The target was a minor tail protein from Klausavirus, possibly just one domain of it, and the binder was a nanobody (VHH). The site combined β-strand residues with neighbouring loops, offering aromatic, polar and acidic side chains. All structures and binding effects here were computed predictions, not experimental measurements.

Target sequence: MKAKREPRTFDFRETYWGHNFSVHGVPTKKNPGKWKRGKFTGWTISTPRPQPGDRMIWQTKLGHIVAKITHVDPYRDPQDMAKVKGRILERVRE

Starting nanobody sequence: DVQLQASGGGSVQAGGSLRLSCVASQNTYLWYFAGWYRQVPGSQRERVALILNDRPFFAGSVEGRFTISRDNAKNSIYLQMNNLKPEDSAVYYCRALGEDLYWGQGTQVTVSS

Backbone model:
């Protein structure tokens, strides 16, 4: 275990050039269009790129989501983009 | 694997317009991210335009001059480039999310003063 790296939080509630994302639910096998509970897959554009254990925040219609990134598959080119998977930690109403 | 092939490049005078096309080798309708990149010899490839969840984003150097669109029925994205400048000269490439993609040959854009 690496000593004491604090998780970084990537706040995507405002997106702009070089700071962007897309997330999608993971469909269940039984019900197309339904999502596996609390899981997501997606992509990030950021500098630095996220690492496993880092968090993401993104805007929803009713508030925002805080999520943990569990898997990161970085692109070699472009160097600021990565595929991500993770779990929702909190759904915050605003 | 999905491959994207860019086309529509050419030579124009500064202030001119070009429209680039990019065709996917197979249906990409499940993909929510596509974009255009460019590379000048000796430099890293840079991102110039994206469609992400049907919302476009642009590098500051091209904002207001370029537009991007997607036609899922034709497995295509397009880059409309207006008011071209010599600094826009490059090989242009396209990419879509969903798989690791080979960049391919790209299409050359040359803008003369």

Residues were numbered sequentially along each chain, without an antibody numbering scheme. In the starting model, the binder's CDR2 lay over target Thr15, Trp17, Asn20 and Ser22, its CDR1 met His24 and Ile45, and its CDR3 reached Trp43, Tyr75, Asp77 and Met81. Binder framework residues Arg45 and Arg47 formed salt bridges with target Asp77 and Asp80, respectively.

Each round made one swap in the reference, the best design so far, and compared the result with it.

## Round 1: position 58

Swapping binder phenylalanine 58 to methionine left the ranking about level. This CDR2 residue only grazed target Trp17, both as an aromatic ring and as a flexible thioether chain, so there was probably little contact to gain or lose. The starting design remained the reference.

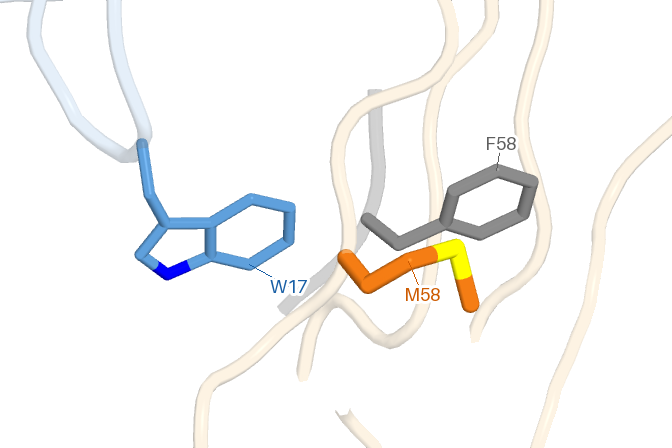
Phenylalanine 58 to methionine beside target Trp17, with the old side chain gray, the new one orange and target residues blue, as in all close-ups. Dashes in these pictures mark polar contacts in a single prediction; a bond that most other predictions lack is treated as absent in the text.

## Round 2: position 57

With phenylalanine 57 changed to tyrosine in CDR2, the design ranked lower. Binder Phe57 had rested against target Thr15, Trp17 and Asn20, whereas the variant could not be placed reliably. Tyrosine adds only a hydroxyl, which may have lacked room or a hydrogen-bonding partner there. Phe57 was kept.

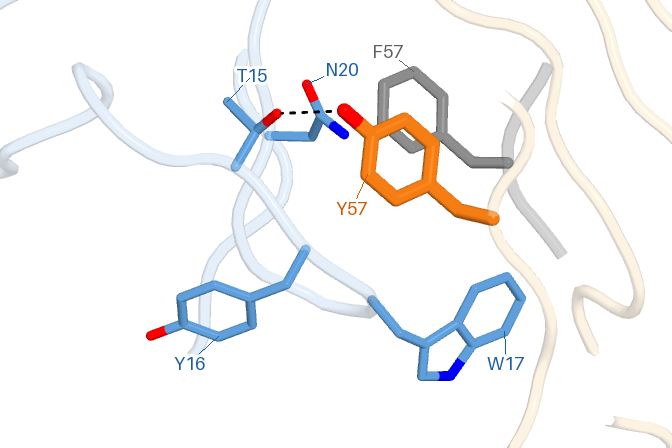
Phenylalanine 57 to tyrosine, with target Thr15, Tyr16, Trp17 and Asn20.

## Round 3: position 59

Alanine 59 to isoleucine, also in CDR2, gave a poorer predicted binder. The methyl group of binder Ala59 had sat against target Trp17, and with isoleucine the binding arrangement became uncertain. A larger, branched side chain may not have fitted so close to the indole ring. The swap was dropped.

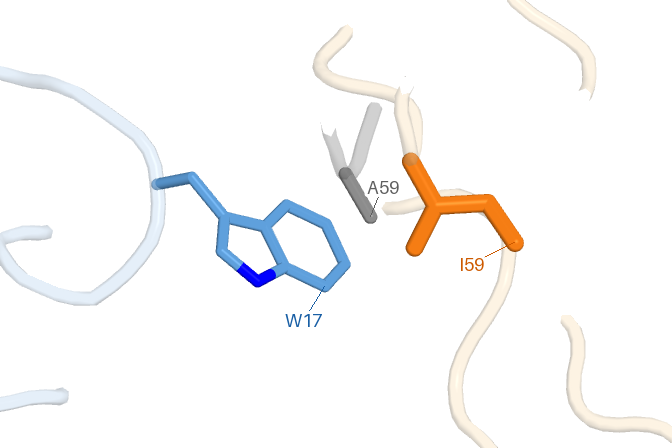
Alanine 59 to isoleucine next to target Trp17.

## Round 4: position 57

The modelled interface deteriorated when binder phenylalanine 57 was changed to glycine. The swap removed the ring that had covered target Thr15, Trp17 and Asn20, and no dependable model of the complex emerged. Lost packing was a likely cause, perhaps together with a more flexible CDR2 backbone. The reference was unchanged.

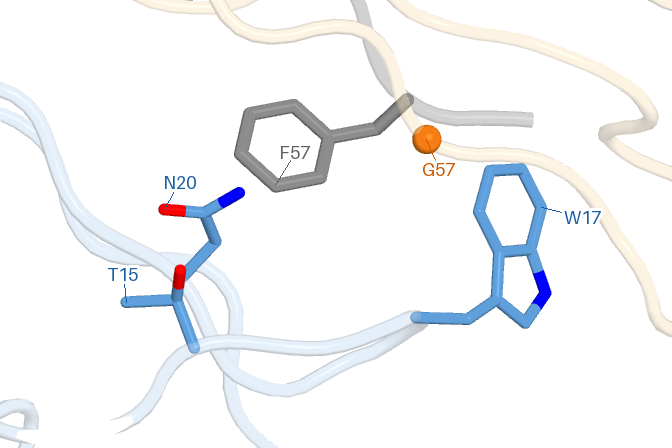
Phenylalanine 57 to glycine, with target Thr15, Trp17 and Asn20.

## Round 5: position 98

Glycine 98 to valine, in the binder's CDR3, ranked lower and was set aside. Gly98 had only brushed target Trp43, and the variant's position on the target was unclear. So faint a contact did not explain the result, though the loop may have needed a backbone shape that glycine adopts more easily than valine.

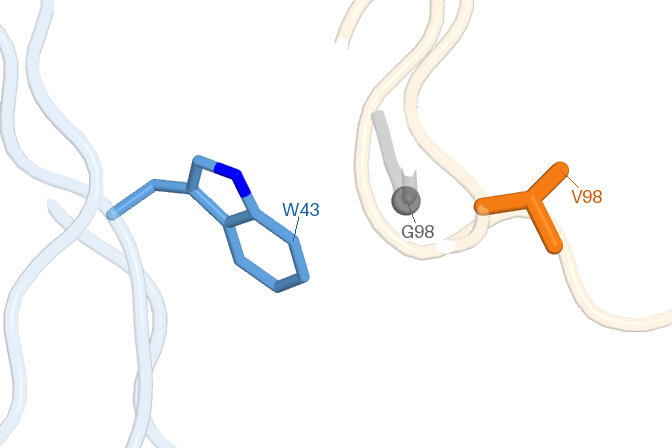
Glycine 98 to valine near target Trp43, with the variant laid onto the earlier design's pose.

## Round 6: position 97

Changing leucine 97 to lysine in CDR3 produced a poorer predicted binder. Binder Leu97 had nestled among target Trp43, Tyr75 and Met81, while the lysine variant had no trustworthy placement. This largely nonpolar patch probably offered little to repay the cost of stripping water from a charged amine. The swap was not retained.

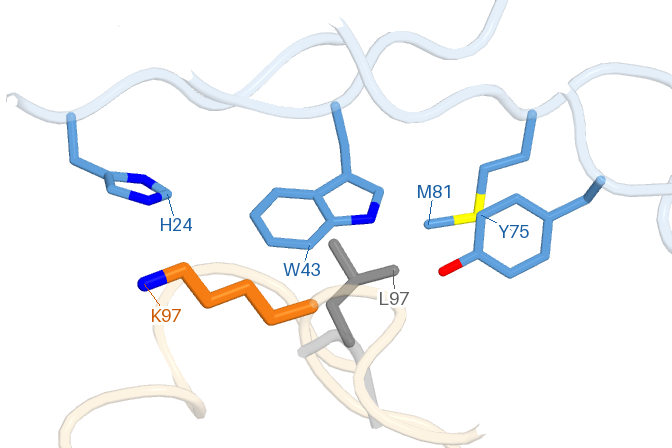
Leucine 97 to lysine, with target His24, Trp43, Tyr75 and Met81.

## Round 7: position 59

After binder alanine 59 was swapped to tryptophan, the modelled interface deteriorated. The close approach of Ala59 to target Trp17 gave way to an uncertain complex. Two indole rings can stack, but only if there is space, and together with isoleucine this result suggested that space was short. Ala59 stayed.

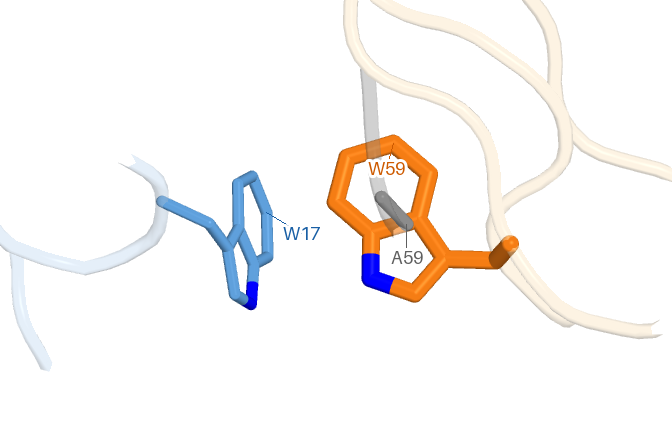
Alanine 59 to tryptophan beside target Trp17.

## Round 8: position 53

The design carrying asparagine 53 to tyrosine in CDR2 ranked below the reference. Binder Asn53 had made a hydrogen bond to target Ser22, and the variant could not be positioned with any certainty. Tyrosine holds its polar group much farther from the backbone, so it may have missed that partner or crowded the strand. Asn53 was retained.

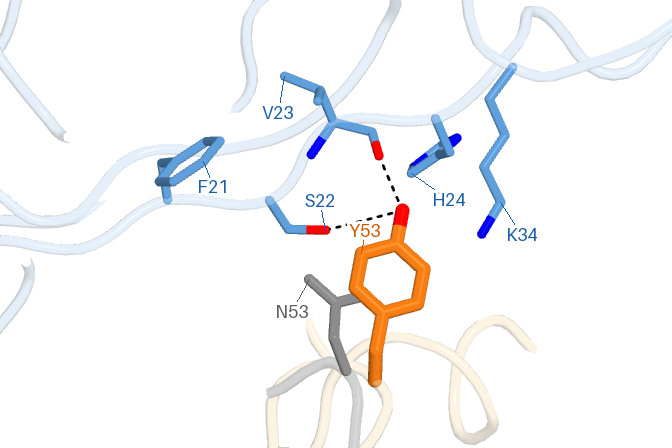
Asparagine 53 to tyrosine, with target Phe21, Ser22, Val23, His24 and Lys34.

## Round 9: position 50

Leucine 50 to alanine made the nanobody a poorer predicted binder. Leu50, at the start of CDR2, had leaned on target Trp17, and the shortened variant yielded no reliable binding geometry. A methyl group probably could not fill the space that leucine had occupied. The swap was discarded.

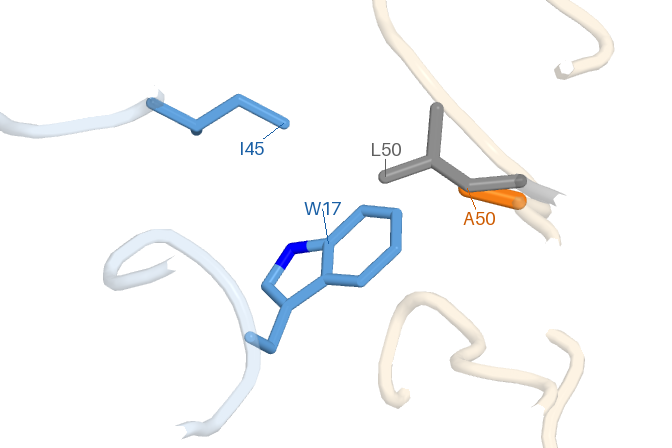
Leucine 50 to alanine, with target Trp17 and Ile45.

## Round 10: position 100

Replacing aspartate 100 with tyrosine in the binder's CDR3 lowered the ranking. Asp100 had no consistent contact with the target, and the variant's placement was doubtful, so the contacts offered no explanation. Losing the charge or adding a ring may have unsettled the loop. The reference stood.

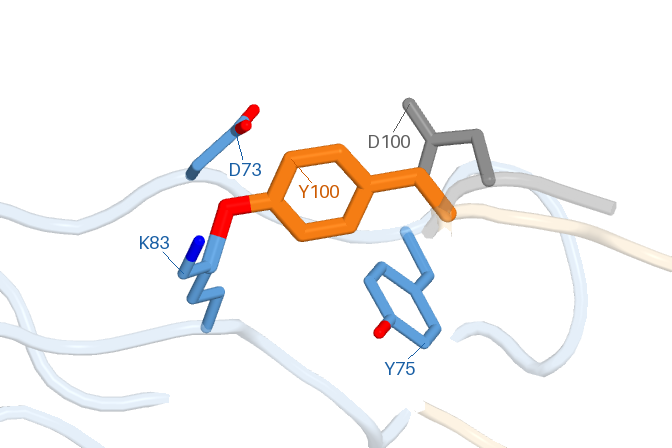
Aspartate 100 to tyrosine, with target Asp73, Tyr75 and Lys83.

## Round 11: position 58

The modelled interface deteriorated with binder phenylalanine 58 changed to isoleucine. Phe58 had made only glancing contact with target Trp17, yet the variant could not be modelled securely on the target. Since methionine had been tolerated, losing the ring was an unlikely cause. Isoleucine branches next to the backbone and may have disturbed CDR2 itself. Phe58 was kept.

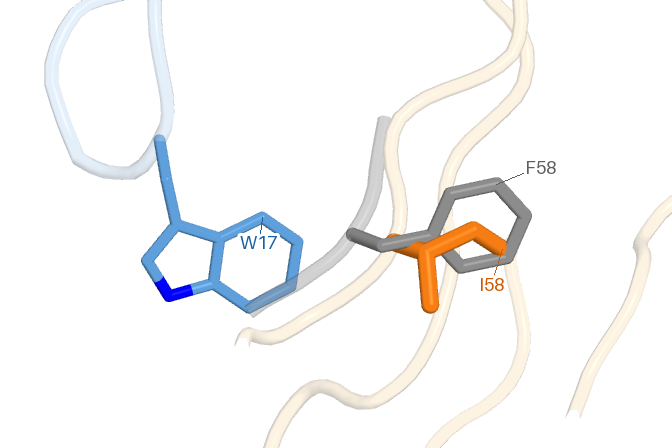
Phenylalanine 58 to isoleucine near target Trp17.

## Round 12: position 57

Binder phenylalanine 57 to threonine gave a poorer predicted binder and was dropped. The ring's contacts with target Thr15, Trp17 and Asn20 were replaced by no well-defined arrangement. Threonine is short and partly polar, and probably could not cover the same surface. Taken with glycine and tyrosine, this suggested a preference for a full-sized ring without a polar tip.

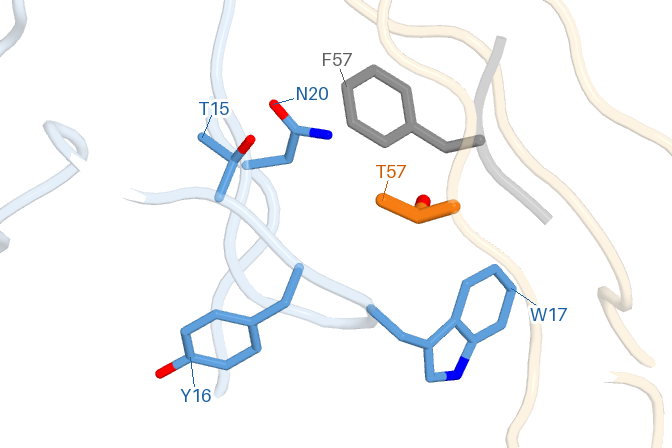
Phenylalanine 57 to threonine, with target Thr15, Tyr16, Trp17 and Asn20.

## Round 13: position 97

With binder leucine 97 swapped to phenylalanine, the design ranked higher. Leucine had touched target Trp43, Tyr75 and Met81, whereas phenylalanine lay against Met81 alone. Aromatic rings pair well with methionine sulfur, which may have helped, but the narrower contacts did not clearly account for the gain. The Phe97 design became the reference.

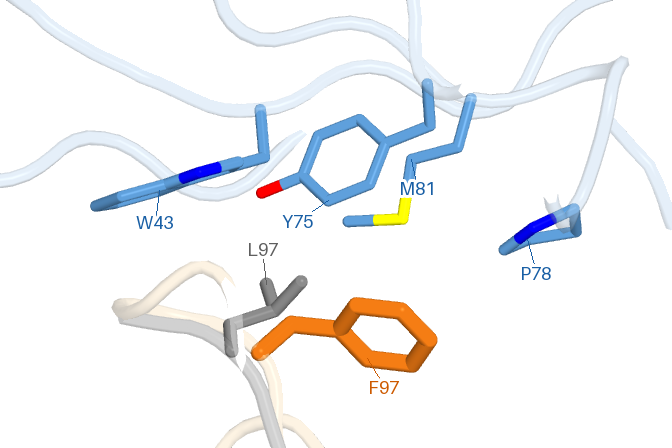
Leucine 97 to phenylalanine, with target Trp43, Tyr75, Pro78 and Met81.

## Round 14: position 52

The modelled interface improved greatly when leucine 52 was changed to asparagine in CDR2. In the reference, binder Leu52 had simply rested against target Ser22. Asn52 instead formed hydrogen bonds with target Asn20 and the backbone of target Phe21, and binder Phe33 gained contact with Asn20.

Asparagine is close to leucine in size, but its amide can both donate and accept hydrogen bonds. It probably satisfied polar groups on the target strand that leucine could only cover. The new reference carried both Asn52 and Phe97.

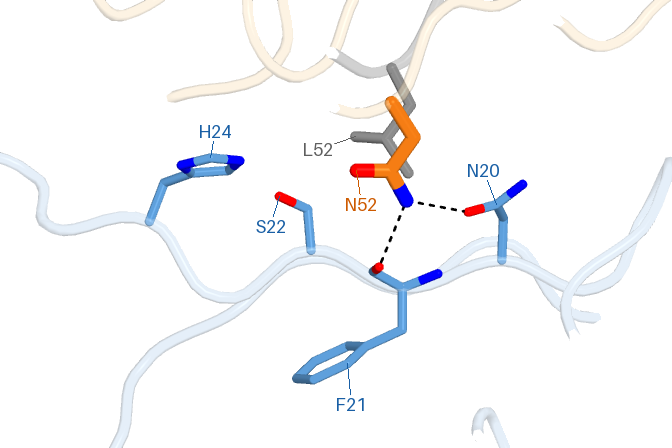
Leucine 52 to asparagine, with target Asn20, Phe21, Ser22 and His24.

## Round 15: position 97

Binder phenylalanine 97 to tyrosine ranked about the same as the reference. With Asn52 in place, Phe97 had contacted target Pro78 and Met81, and tyrosine retained only the Met81 contact. Its hydroxyl found no hydrogen bond to the target and appeared to be tolerated without adding anything. Phe97 stayed in the reference.

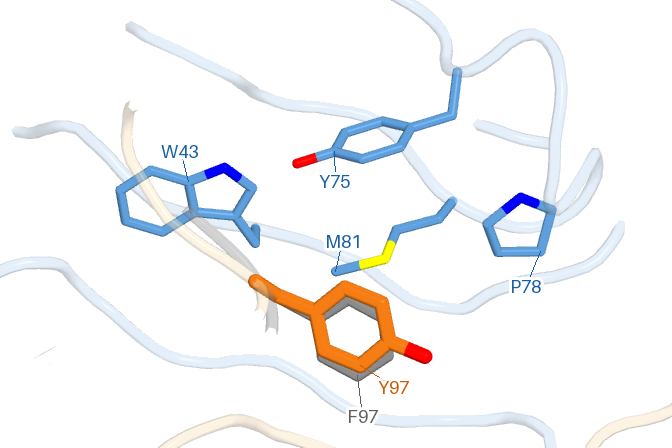
Phenylalanine 97 to tyrosine, with target Trp43, Tyr75, Pro78 and Met81.

## Round 16: position 97

Swapping binder phenylalanine 97 to valine yielded a better predicted binder. Valine gave up the ring's contacts with target Pro78 and Met81 and settled against Trp43. Elsewhere, binder Phe33 reached target Phe21, binder Gln44 formed a hydrogen bond with target Gln79, and binder Arg95 moved against Met81. Hydrogen bonds from binder Arg95 to the backbone of target Asp77, and from binder Trp103 to Asp77, were lost.

The compact side chain may have let the surrounding interface seat differently. Size alone could not explain this position, since the larger phenylalanine had outranked leucine. The design with Asn52 and Val97 became the reference.

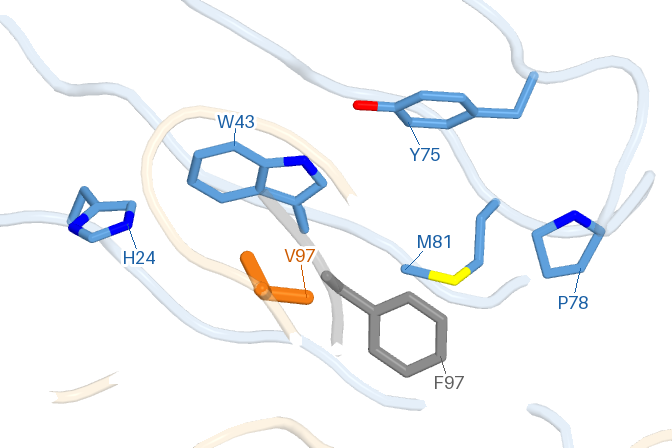
Phenylalanine 97 to valine, with target His24, Trp43, Tyr75, Pro78 and Met81.

## Round 17: position 58

Changing binder phenylalanine 58 to tryptophan left the ranking essentially unchanged. The larger ring still only skimmed target Trp17, and the hydrogen bond between binder Gln44 and target Gln79 disappeared without evident cost. Like methionine, tryptophan does not branch at its first side-chain carbon, which may have been why both were tolerated where isoleucine was not. The swap was not carried forward.

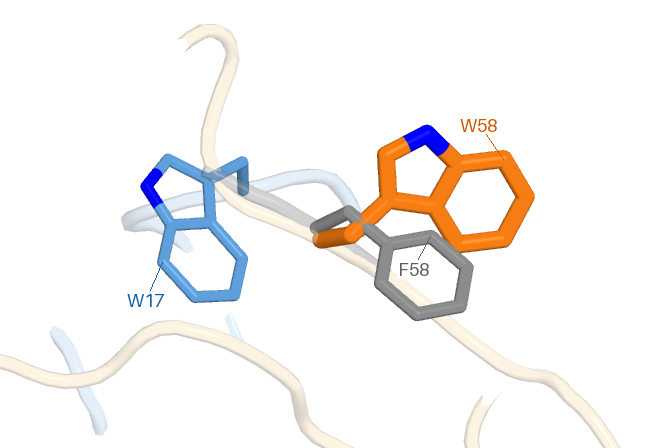
Phenylalanine 58 to tryptophan near target Trp17, with the old binder laid onto the new pose.

## Round 18: position 52

Binder asparagine 52 to phenylalanine ranked far lower. The ring lay against target Thr15 and Phe21, but could not replace the amide's hydrogen bonds to Asn20 and the Phe21 backbone. Hydrogen bonds from binder Gln44 to target Gln79 and from binder Arg55 to target Thr15 were also lost, as was contact between binder Leu50 and target Asn20. As with leucine, nonpolar bulk seemed a weak substitute for polar pairing here. Asn52 was kept.

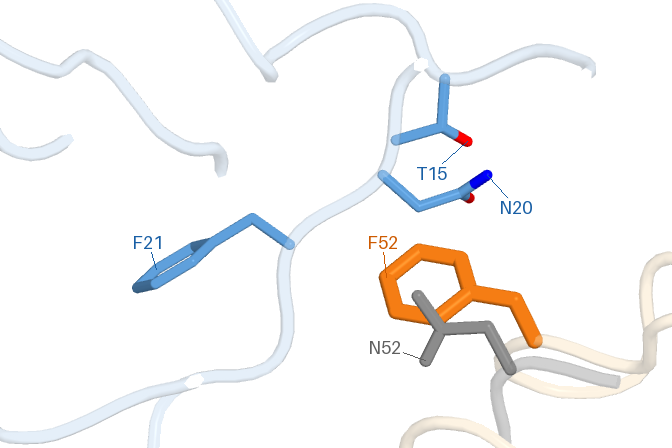
Asparagine 52 to phenylalanine, with target Thr15, Asn20 and Phe21.

## Round 19: position 59

The modelled interface held roughly steady with binder alanine 59 changed to serine. Both residues sat against target Trp17. Although isoleucine and tryptophan had been tried in an earlier reference, the results together suggested that small size mattered more here than strict hydrophobicity. The reference kept Ala59.

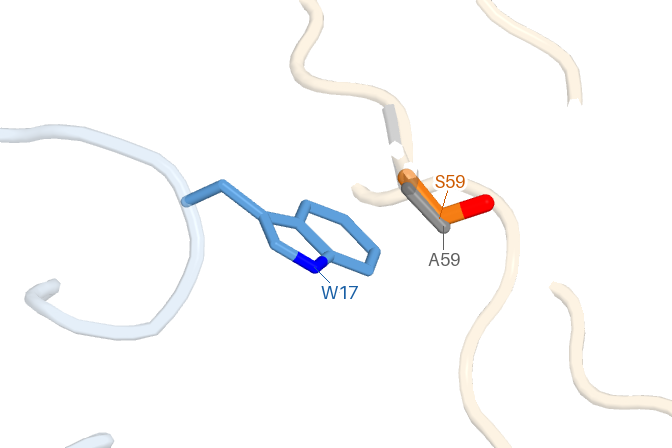
Alanine 59 to serine beside target Trp17.

## The final design

The best design came from round 16 and ranked far higher than the start, with a confidently predicted interface. It differed by two swaps: leucine 52 to asparagine, and leucine 97 to valine by way of phenylalanine.

Final nanobody sequence: DVQLQASGGGSVQAGGSLRLSCVASQNTYLWYFAGWYRQVPGSQRERVALINNDRPFFAGSVEGRFTISRDNAKNSIYLQMNNLKPEDSAVYYCRAVGEDLYWGQGTQVTVSS

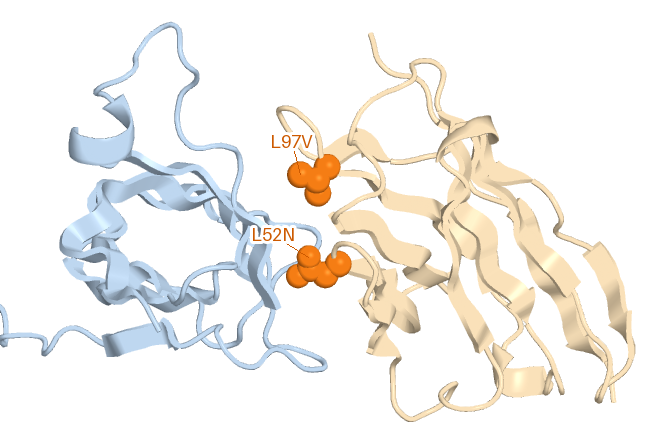
The whole final complex, with the target pale blue, the binder pale orange and the side chains that differ from the start as orange spheres.

## What the predictions favored

At target Asn20 and the Phe21 backbone, the predictions favored a compact hydrogen-bonding side chain. Binder Asn52 supplied it and gave the largest gain. Around target Trp17 and Asn20, they favored nonpolar cover from binder Phe57 and Leu50, with a small residue, alanine or serine, at 59. Near target Trp43 and Met81, they favored an uncharged residue at binder position 97, where valine ranked highest and aromatic rings were accommodated.

Several positions that were never varied also carried the final modelled interface, so their preferences remained untested. Binder Phe33 spanned target Asn20, Phe21, Ser22, Trp43, Ile45 and Met81. Binder Arg45 and Arg47 kept their salt bridges to target Asp77 and Asp80, while binder Tyr37 and Trp103 lay against target Pro78, and binder Leu101 against Tyr75 and Met81.

The predictions also favored leaving binder Asn53, Gly98 and Asp100 alone, though only one alternative was tried at each. In the final model, the Gly98 backbone and Asp100 formed hydrogen bonds with target His24 and Tyr75, respectively. The choices to avoid in the binder, by these predictions, were nonpolar bulk at 52, trimming 50 or 57, a hydroxyl on the ring at 57, isoleucine at 58, large side chains at 59 and lysine's charge at 97.